# Side-chain replacements in a minibinder against a WapI family immunity protein

The target was a WapI family immunity protein from Angelakisella massiliensis.

Target sequence: MARVHELTADAFELKLECKTFEEDLEYPVNTILTVSVCSDGFSAVTTMDIGIKALARFSKELWQLYETLSGKARLEEPYGMGDFIEFQAVKWGYIEAAGVLHHKCSQQQLSFKNEFDQTCLRHFAKELFHQYRDYLDR

Starting binder: MEIEELIEKSKDVIEKAYEIFLSESDSEDKEVTVTFQKDEDDLPFVNILFDSDDADVLVQIVFDEKGKGKVAIRSGGKVLYEKEIEED

In silico complex, binder last:
Amino acid sequence: MARVHELTADAFELKLECKTFEEDLEYPVNTILTVSVCSDGFSAVTTMDIGIKALARFSKELWQLYETLSGKARLEEPYGMGDFIEFQAVKWGYIEAAGVLHHKCSQQQLSFKNEFDQTCLRHFAKELFHQYRDYLDR
Amino acid sequence: MEIEELIEKSKDVIEKAYEIFLSESDSEDKEVTVTFQKDEDDLPFVNILFDSDDADVLVQIVFDEKGKGKVAIRSGGKVLYEKEIEED
Repeated sequence: MARVHELTADAFELKLECKTFEEDLEYPVNTILTVSVCSDGFSAVTTMDIGIKALARFSKELWQLYETLSGKARLEEPYGMGDFIEFQAVKWGYIEAAGVLHHKCSQQQLSFKNEFDQTCLRHFAKELFHQYRDYLDR
Repeated sequence: MEIEELIEKSKDVIEKAYEIFLSESDSEDKEVTVTFQKDEDDLPFVNILFDSDDADVLVQIVFDEKGKGKVAIRSGGKVLYEKEIEED
């Protein structure tokens, strides 16, 4: 099963690559998520140190957002500089993706905000939910 | 023009979207979701999502900030059809 997940929308690309350390599932941080964003010509690549259950919850919330156009899905680093990615429904039934990502070895950061219709989200949200949902039931 | 009239004038586009959805989906389980947003500060809109296990097609019906009615068909993040709706 591929652990790379991609979202493409107008002027916005998001790619998540997930590596979970299965021997560390009892710890709150057990997953390195590599995040690549391109937003209106600005790009960042960095990592987020997260728990796999947090990614699973984010994935479920994202699928529910796709299905209902309500609520939001937020993935946030619990330690460090507070990097996050957030999706929510906004006016006209559009989805807004927003976030702040910090470079690990410099003072650079990318703050992004993009809007797109829910059909941009289907494949990405479905793939994430199916890949990680079993971690919620454990 | 009011949102009810805009919906009425969008009927052929809604039918077109449904035909596209039927051509793209072989699933036995098909759903339609209609979403409205009504707030005094927001422009009214109607989204009609045709969705199944293997496809989705969205109809967006909106008034822009100038009060023009617009309707679009979207799928996979692409605009398949769009037009402005004119008052008679």

All structures and effects on binding were predicted by computer rather than measured.

## Step 1: L43E/L58M

In the starting binder, which served as the first baseline, loop residue Leu43 rested on the target's Trp92, and strand residue Leu58 on its Thr119. Predicted affinity was lower with the pair, so neither was kept. Glu43 found no stable partner, and Met58 shifted to the target's Asp117 and Gln118. Losing hydrophobic cover on Trp92 may have hurt, though either replacement could have been responsible.

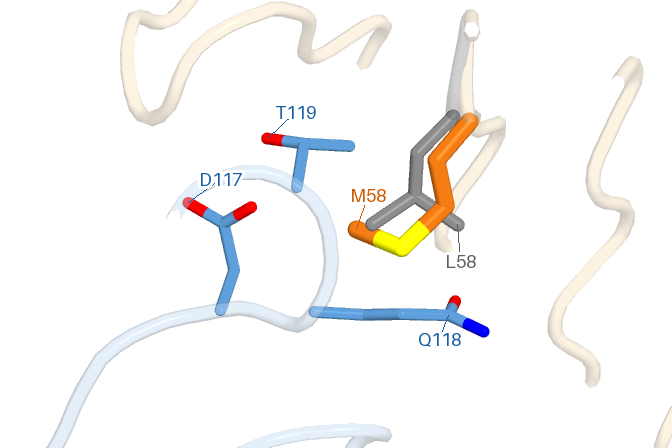
L58M beside target Asp117, Gln118 and Thr119, with the old side chain gray, the new one orange and target residues blue. Each close-up shows one of several predicted models, with close polar atoms joined by dashes; the description keeps to bonds found in a majority of the models.

## Step 2: D56V

Binder Asp56, on the third strand, hydrogen-bonded to target Tyr66 and lay against Thr119 and Arg122. Predicted binding improved, making this the new baseline. Val56 gave up the hydrogen bond but kept the packing, while binder Asp53 traded its backbone hydrogen bonds for a salt bridge to Arg122. Valine favors strands and probably cost less to bury than a carboxylate.

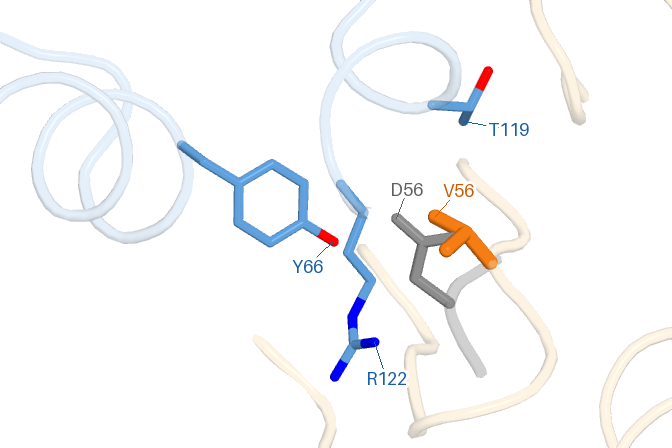
D56V with target Tyr66, Thr119 and Arg122.

## Step 3: D53I

The binder's loop residue Asp53 formed salt bridges with the target's Arg122 and Lys126. Isoleucine reduced predicted binding and was dropped. It only grazed those residues, and this basic patch presumably needed a negative partner.

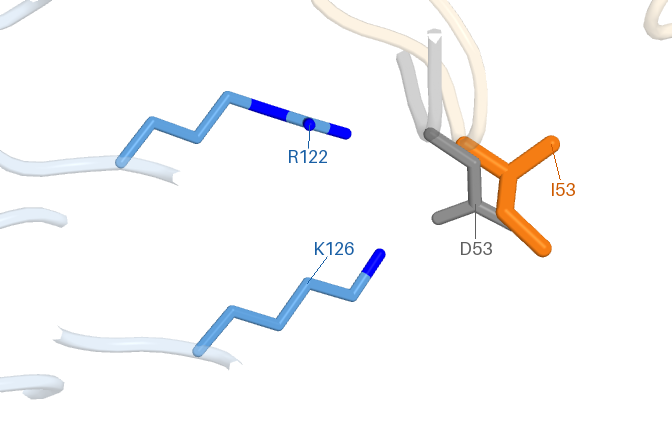
D53I near target Arg122 and Lys126.

## Step 4: N47L/R74D

On the binder's strands, Asn47 touched target Leu69, while Arg74 paired with target Asp117 and both packed and hydrogen-bonded with Tyr94. Predicted affinity was far lower, and the baseline stayed. Leu47 still met Leu69, but Asp74 lost Tyr94 and put a negative charge beside Asp117. Repulsion was a likely contributor, although its effect could not be separated from that of N47L.

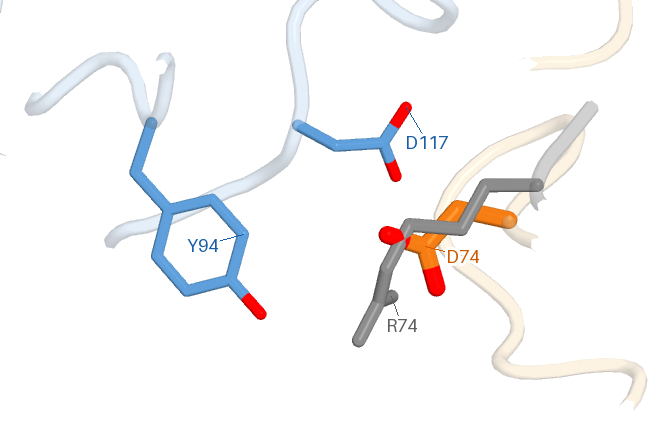
R74D with target Tyr94 and Asp117.

## Step 5: F45W

Phe45, on the binder's second strand, lay over the target's Trp92 and Gly93. Tryptophan gave higher predicted affinity and joined D56V in the baseline. It had the same partners, and binder Gln60 gained a hydrogen bond to target Tyr94. The broader ring may have better filled the space left open by Gly93, which has no side chain.

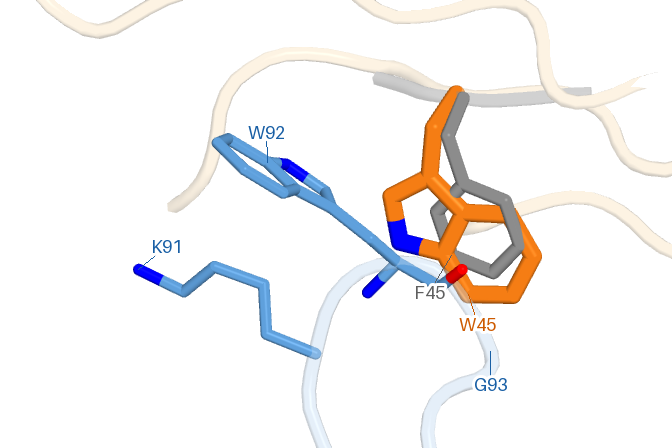
F45W with target Lys91, Trp92 and Gly93.

## Step 6: Q60V

From the third strand, binder Gln60 hydrogen-bonded to target Tyr94 and the backbone of Trp92. Predicted binding was greatly reduced, so glutamine stayed. Val60 packed on Trp92 alone, and binder Thr35 came away from target Leu69. Valine was probably too short to serve both aromatic residues.

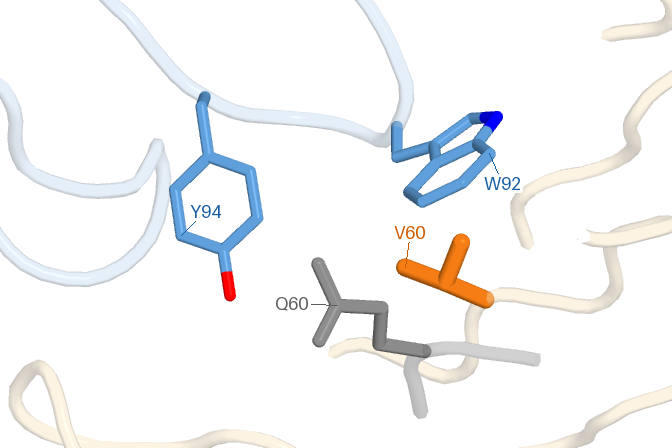
Q60V with target Trp92 and Tyr94.

## Step 7: D42L/D64P

The binder's loop residue Asp42 just brushed target Lys91, as its strand residue Asp64 did Trp92. The variant had lower predicted affinity and was set aside. Leu42 made no lasting contact. Pro64 packed on Trp92, but binder Asp53 lost its salt bridge to Arg122, and Gln60 its bond to Tyr94. Proline may have disturbed the strand, though it was not tested alone.

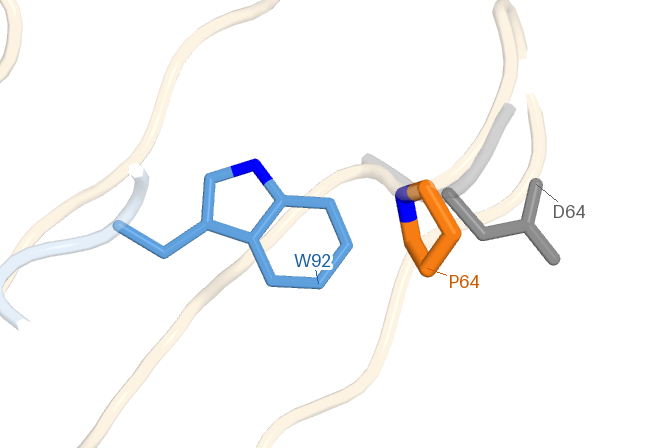
D64P beside target Trp92.

## Step 8: D64E

Binder Asp64, in marginal contact with target Trp92, was lengthened to glutamate. Predicted binding was essentially unchanged, and the baseline kept aspartate. Glu64 did reach far enough to pack on the ring, but that contact apparently added little.

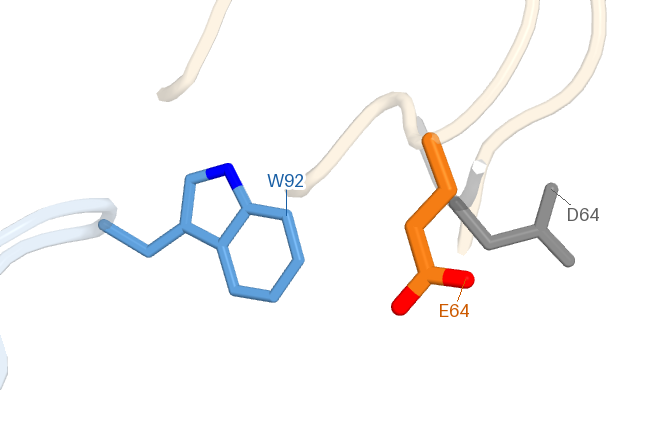
D64E beside target Trp92.

## Step 9: G76S

Gly76, in the loop after the binder's fourth strand, made a backbone hydrogen bond to target Thr119. Serine left predicted affinity about the same and was not adopted. The bond survived, suggesting there was room for a small neutral side chain.

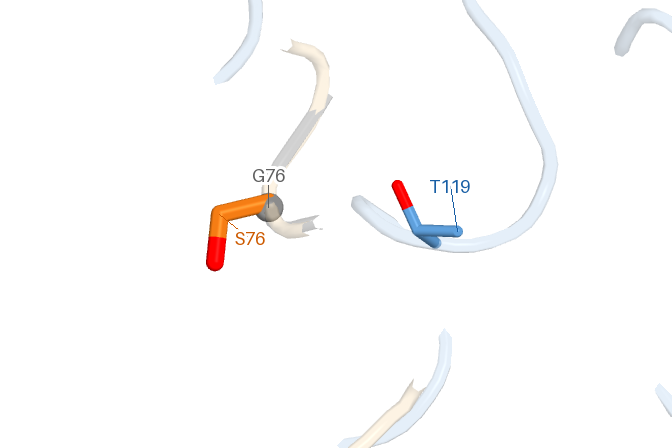
G76S next to target Thr119.

## Step 10: G76E

The same binder glycine, bonded through its backbone to target Thr119, was next replaced with glutamate. This time predicted binding was reduced, and glycine remained. Glu76 preserved the bond, but binder Asp51 and Asp53 lost interactions with target Arg122, and Gln60 with Tyr94. The extra size or charge may have shifted the binder, though the local contact offered no explanation.

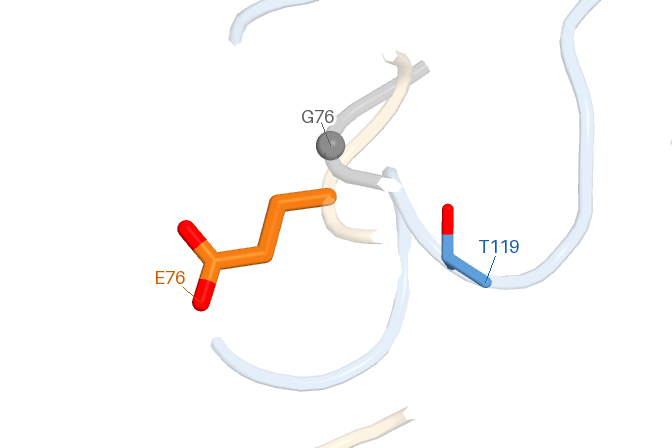
G76E next to target Thr119.

## Step 11: D53Y

Binder Asp53, the salt-bridge partner of target Arg122 and Lys126, became tyrosine. Much lower predicted affinity ruled it out. Tyr53 managed only a backbone hydrogen bond to Arg122. As with isoleucine, a neutral side chain seemed unable to stand in for the charge.

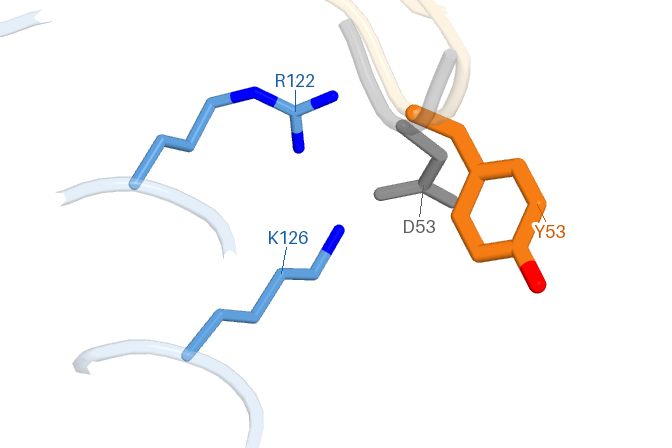
D53Y near target Arg122 and Lys126.

## Step 12: D42K/L49M

Binder Asp42 lightly touched target Lys91, and Leu49, on the second strand, sat against target Gln118. Together the replacements sharply reduced predicted binding and were discarded. Lys42 had no steady partner. Met49 added contact with target Tyr66, but the binder's hold on Arg122 loosened. Either a positive charge near Lys91 or the longer methionine could have unsettled the fit.

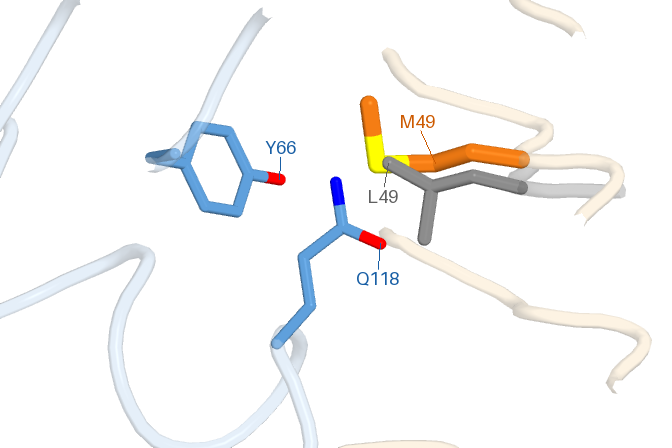
L49M with target Tyr66 and Gln118.

## Step 13: G77E

The binder's loop residue Gly77 also hydrogen-bonded to target Thr119 through its backbone. With glutamate, predicted affinity was far lower, leaving the baseline as it was. Glu77 lost that bond and lay on target Thr8, while the salt bridge from binder Arg74 to target Asp117 broke. A side chain here probably pushed the loop out of place.

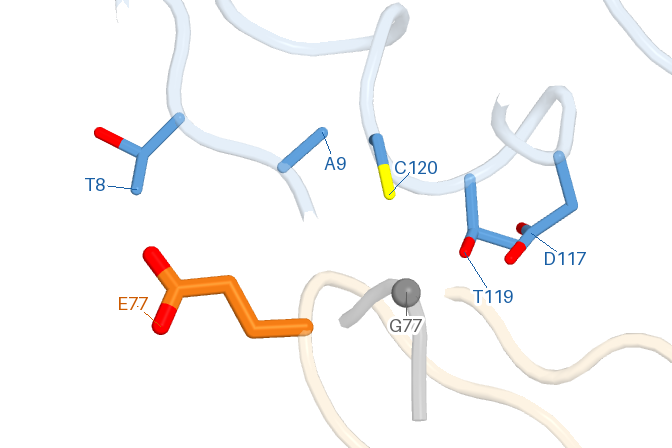
G77E among target Thr8, Ala9, Asp117, Thr119 and Cys120.

## Step 14: N47R

In the current baseline, binder Asn47 hydrogen-bonded to the backbone of target Trp92. Arginine was rejected, with predicted binding heavily reduced. Arg47 packed on target Leu69 and bonded to Gln118 instead, while binder Gln60 and Arg74 lost interactions with Tyr94. The site seemed to favor a compact polar group that could satisfy the target's backbone.

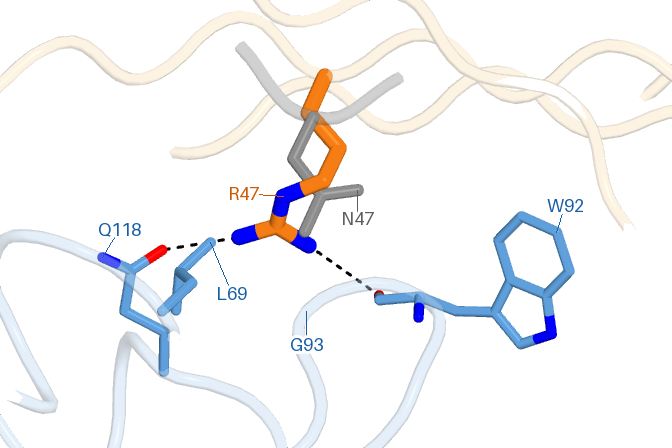
N47R with target Leu69, Trp92, Gly93 and Gln118.

## Step 15: F63Y/G77R

Binder Phe63, on the third strand, scarcely met target Trp92, while Gly77 supplied its backbone bond to Thr119. Predicted affinity was much lower, and neither replacement was carried forward. Tyr63 remained peripheral. Arg77 lay on target Thr8 and Ala9, and both the Thr119 bond and the salt bridge to Asp117 disappeared. The resemblance to G77E pointed to bulk more than charge, though F63Y may have contributed.

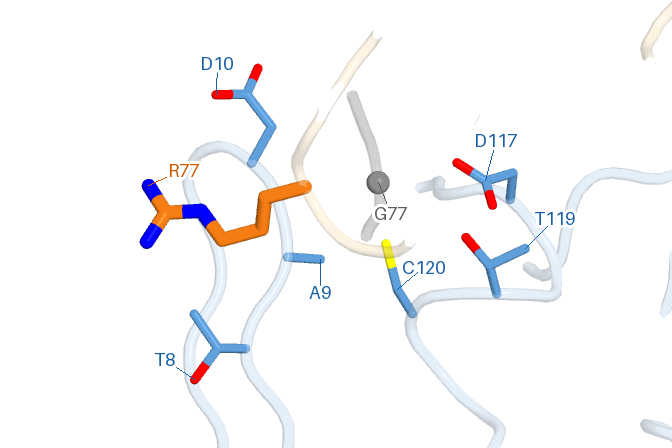
G77R among target Thr8, Ala9, Asp10, Asp117, Thr119 and Cys120.

## Step 16: W45F/V62P

Binder Trp45 covered target Trp92 and Gly93, and strand residue Val62 also pressed on Trp92. A large reduction in predicted binding left the baseline in place. Phe45 kept the same partners, but Pro62 lost steady contact. Undoing F45W likely cost something, and proline, lacking a backbone NH, may also have weakened the sheet.

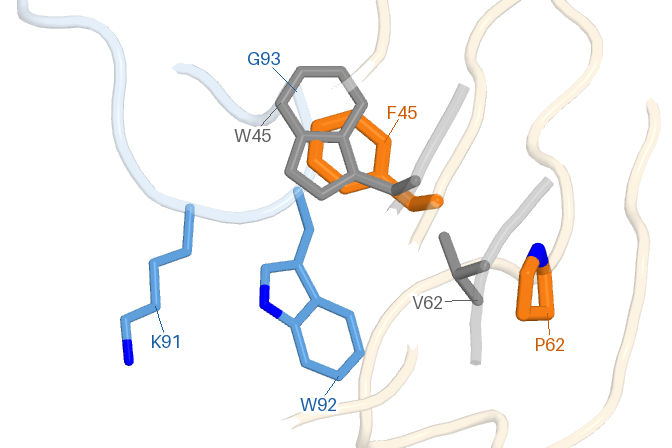
W45F/V62P with target Lys91, Trp92 and Gly93.

## Step 17: N47F

Binder Asn47, hydrogen-bonded to the target's Trp92 backbone, was exchanged for phenylalanine. Predicted affinity came out far lower, so asparagine stayed. Phe47 packed on target Leu69, Trp92 and Gly93, but could not make that bond, and binder Gln60 lost its bond to Tyr94. The added packing apparently did not make up for these polar contacts.

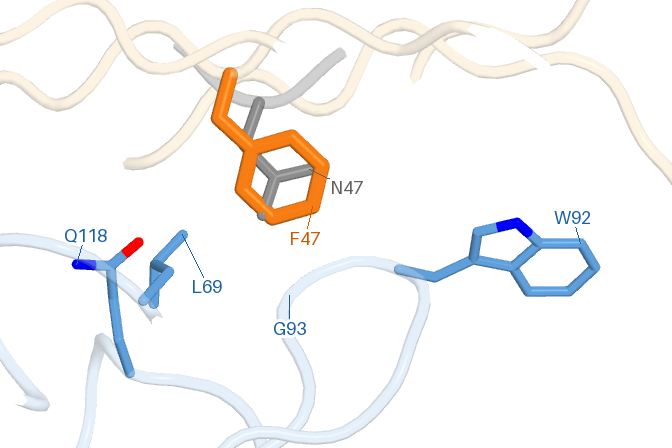
N47F with target Leu69, Trp92, Gly93 and Gln118.

## Step 18: R74K

Binder Arg74 engaged target Tyr94 and formed a salt bridge with Asp117. Although lysine conserved the charge, predicted binding was reduced and it was not retained. Lys74 still hydrogen-bonded to Tyr94 and touched Asp117, but lost the salt bridge and the packing on Tyr94. Arginine's broad guanidinium group probably suited this geometry better.

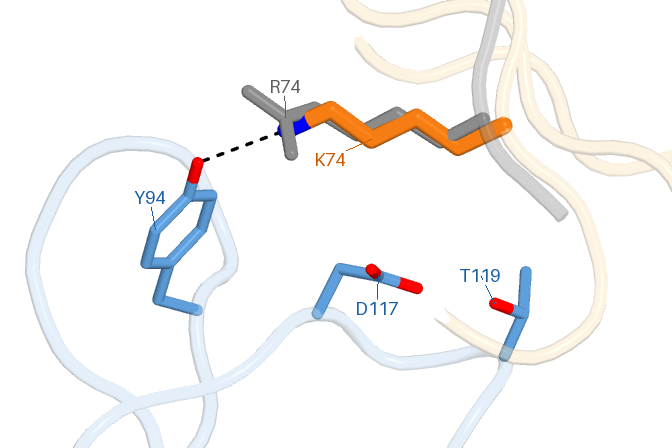
R74K with target Tyr94, Asp117 and Thr119.

## Step 19: Q37K/Q60M

Gln37, on the binder's first strand, had no consistent target contact, whereas Gln60 hydrogen-bonded to target Tyr94 and the Trp92 backbone. Predicted affinity was higher, and both replacements entered the baseline. Lys37 likewise had no steady partner. Met60 packed on Trp92 and Tyr94, while binder Arg74 let go of Tyr94. Methionine plausibly had the reach that valine lacked, but no variant separated its effect from that of Q37K.

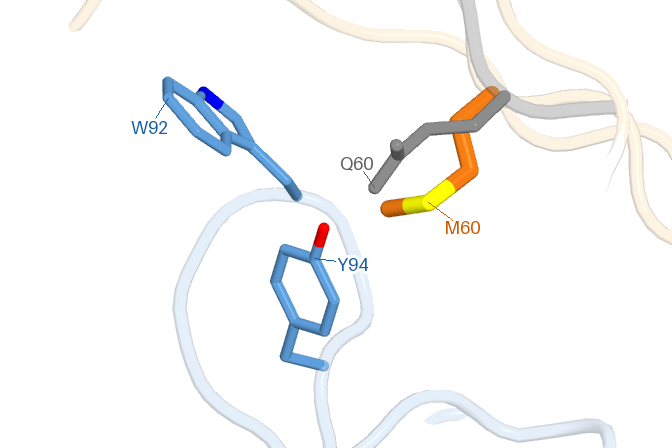
Q60M with target Trp92 and Tyr94.

## The final design and what the target favors

The best design carried Q37K/F45W/D56V/Q60M. Its predicted binding was greatly improved over the start, and its interface was modelled with confidence.

Final binder: MEIEELIEKSKDVIEKAYEIFLSESDSEDKEVTVTFKKDEDDLPWVNILFDSDDAVVLVMIVFDEKGKGKVAIRSGGKVLYEKEIEED

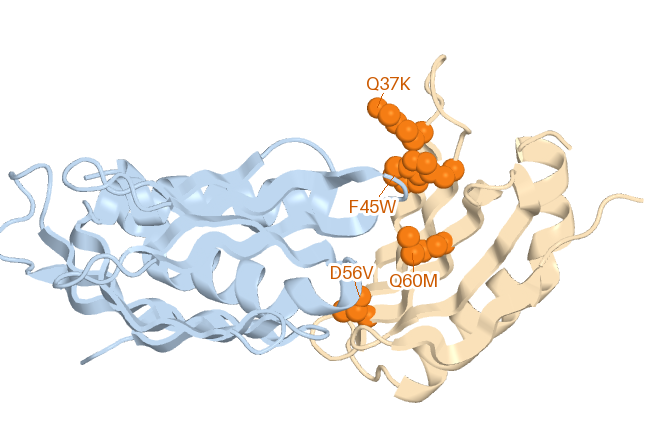
The final complex, with the target pale blue, the binder pale orange and side chains that differ from the start as orange spheres.

Around the target's Trp92, Gly93 and Tyr94, the predictions favored hydrophobic cover from the binder's strands: tryptophan at 45, valine at 62 and a long side chain at 60, where methionine accompanied a gain and valine fared badly. Binder position 47 favored asparagine, bonded to the Trp92 backbone, over bulkier residues.

Against the target's helical residues, the favored arrangement had binder Val56 and Leu58 on Thr119, Leu49 on Tyr66 and Gln118, Asp51 at Tyr66 and Arg122, and Asp53 at Arg122 and Lys126. Target Asp117 was best matched by arginine at binder position 74. The binder loop bonding to Thr119 did best with glycine or serine at 76 and glycine at 77.

The predictions argued against removing the charge at binder position 53, replacing Arg74 even with lysine, or putting long side chains at 76 or 77. Designs with an acid facing Asp117 or proline in the third strand also fared poorly, though each carried a second replacement.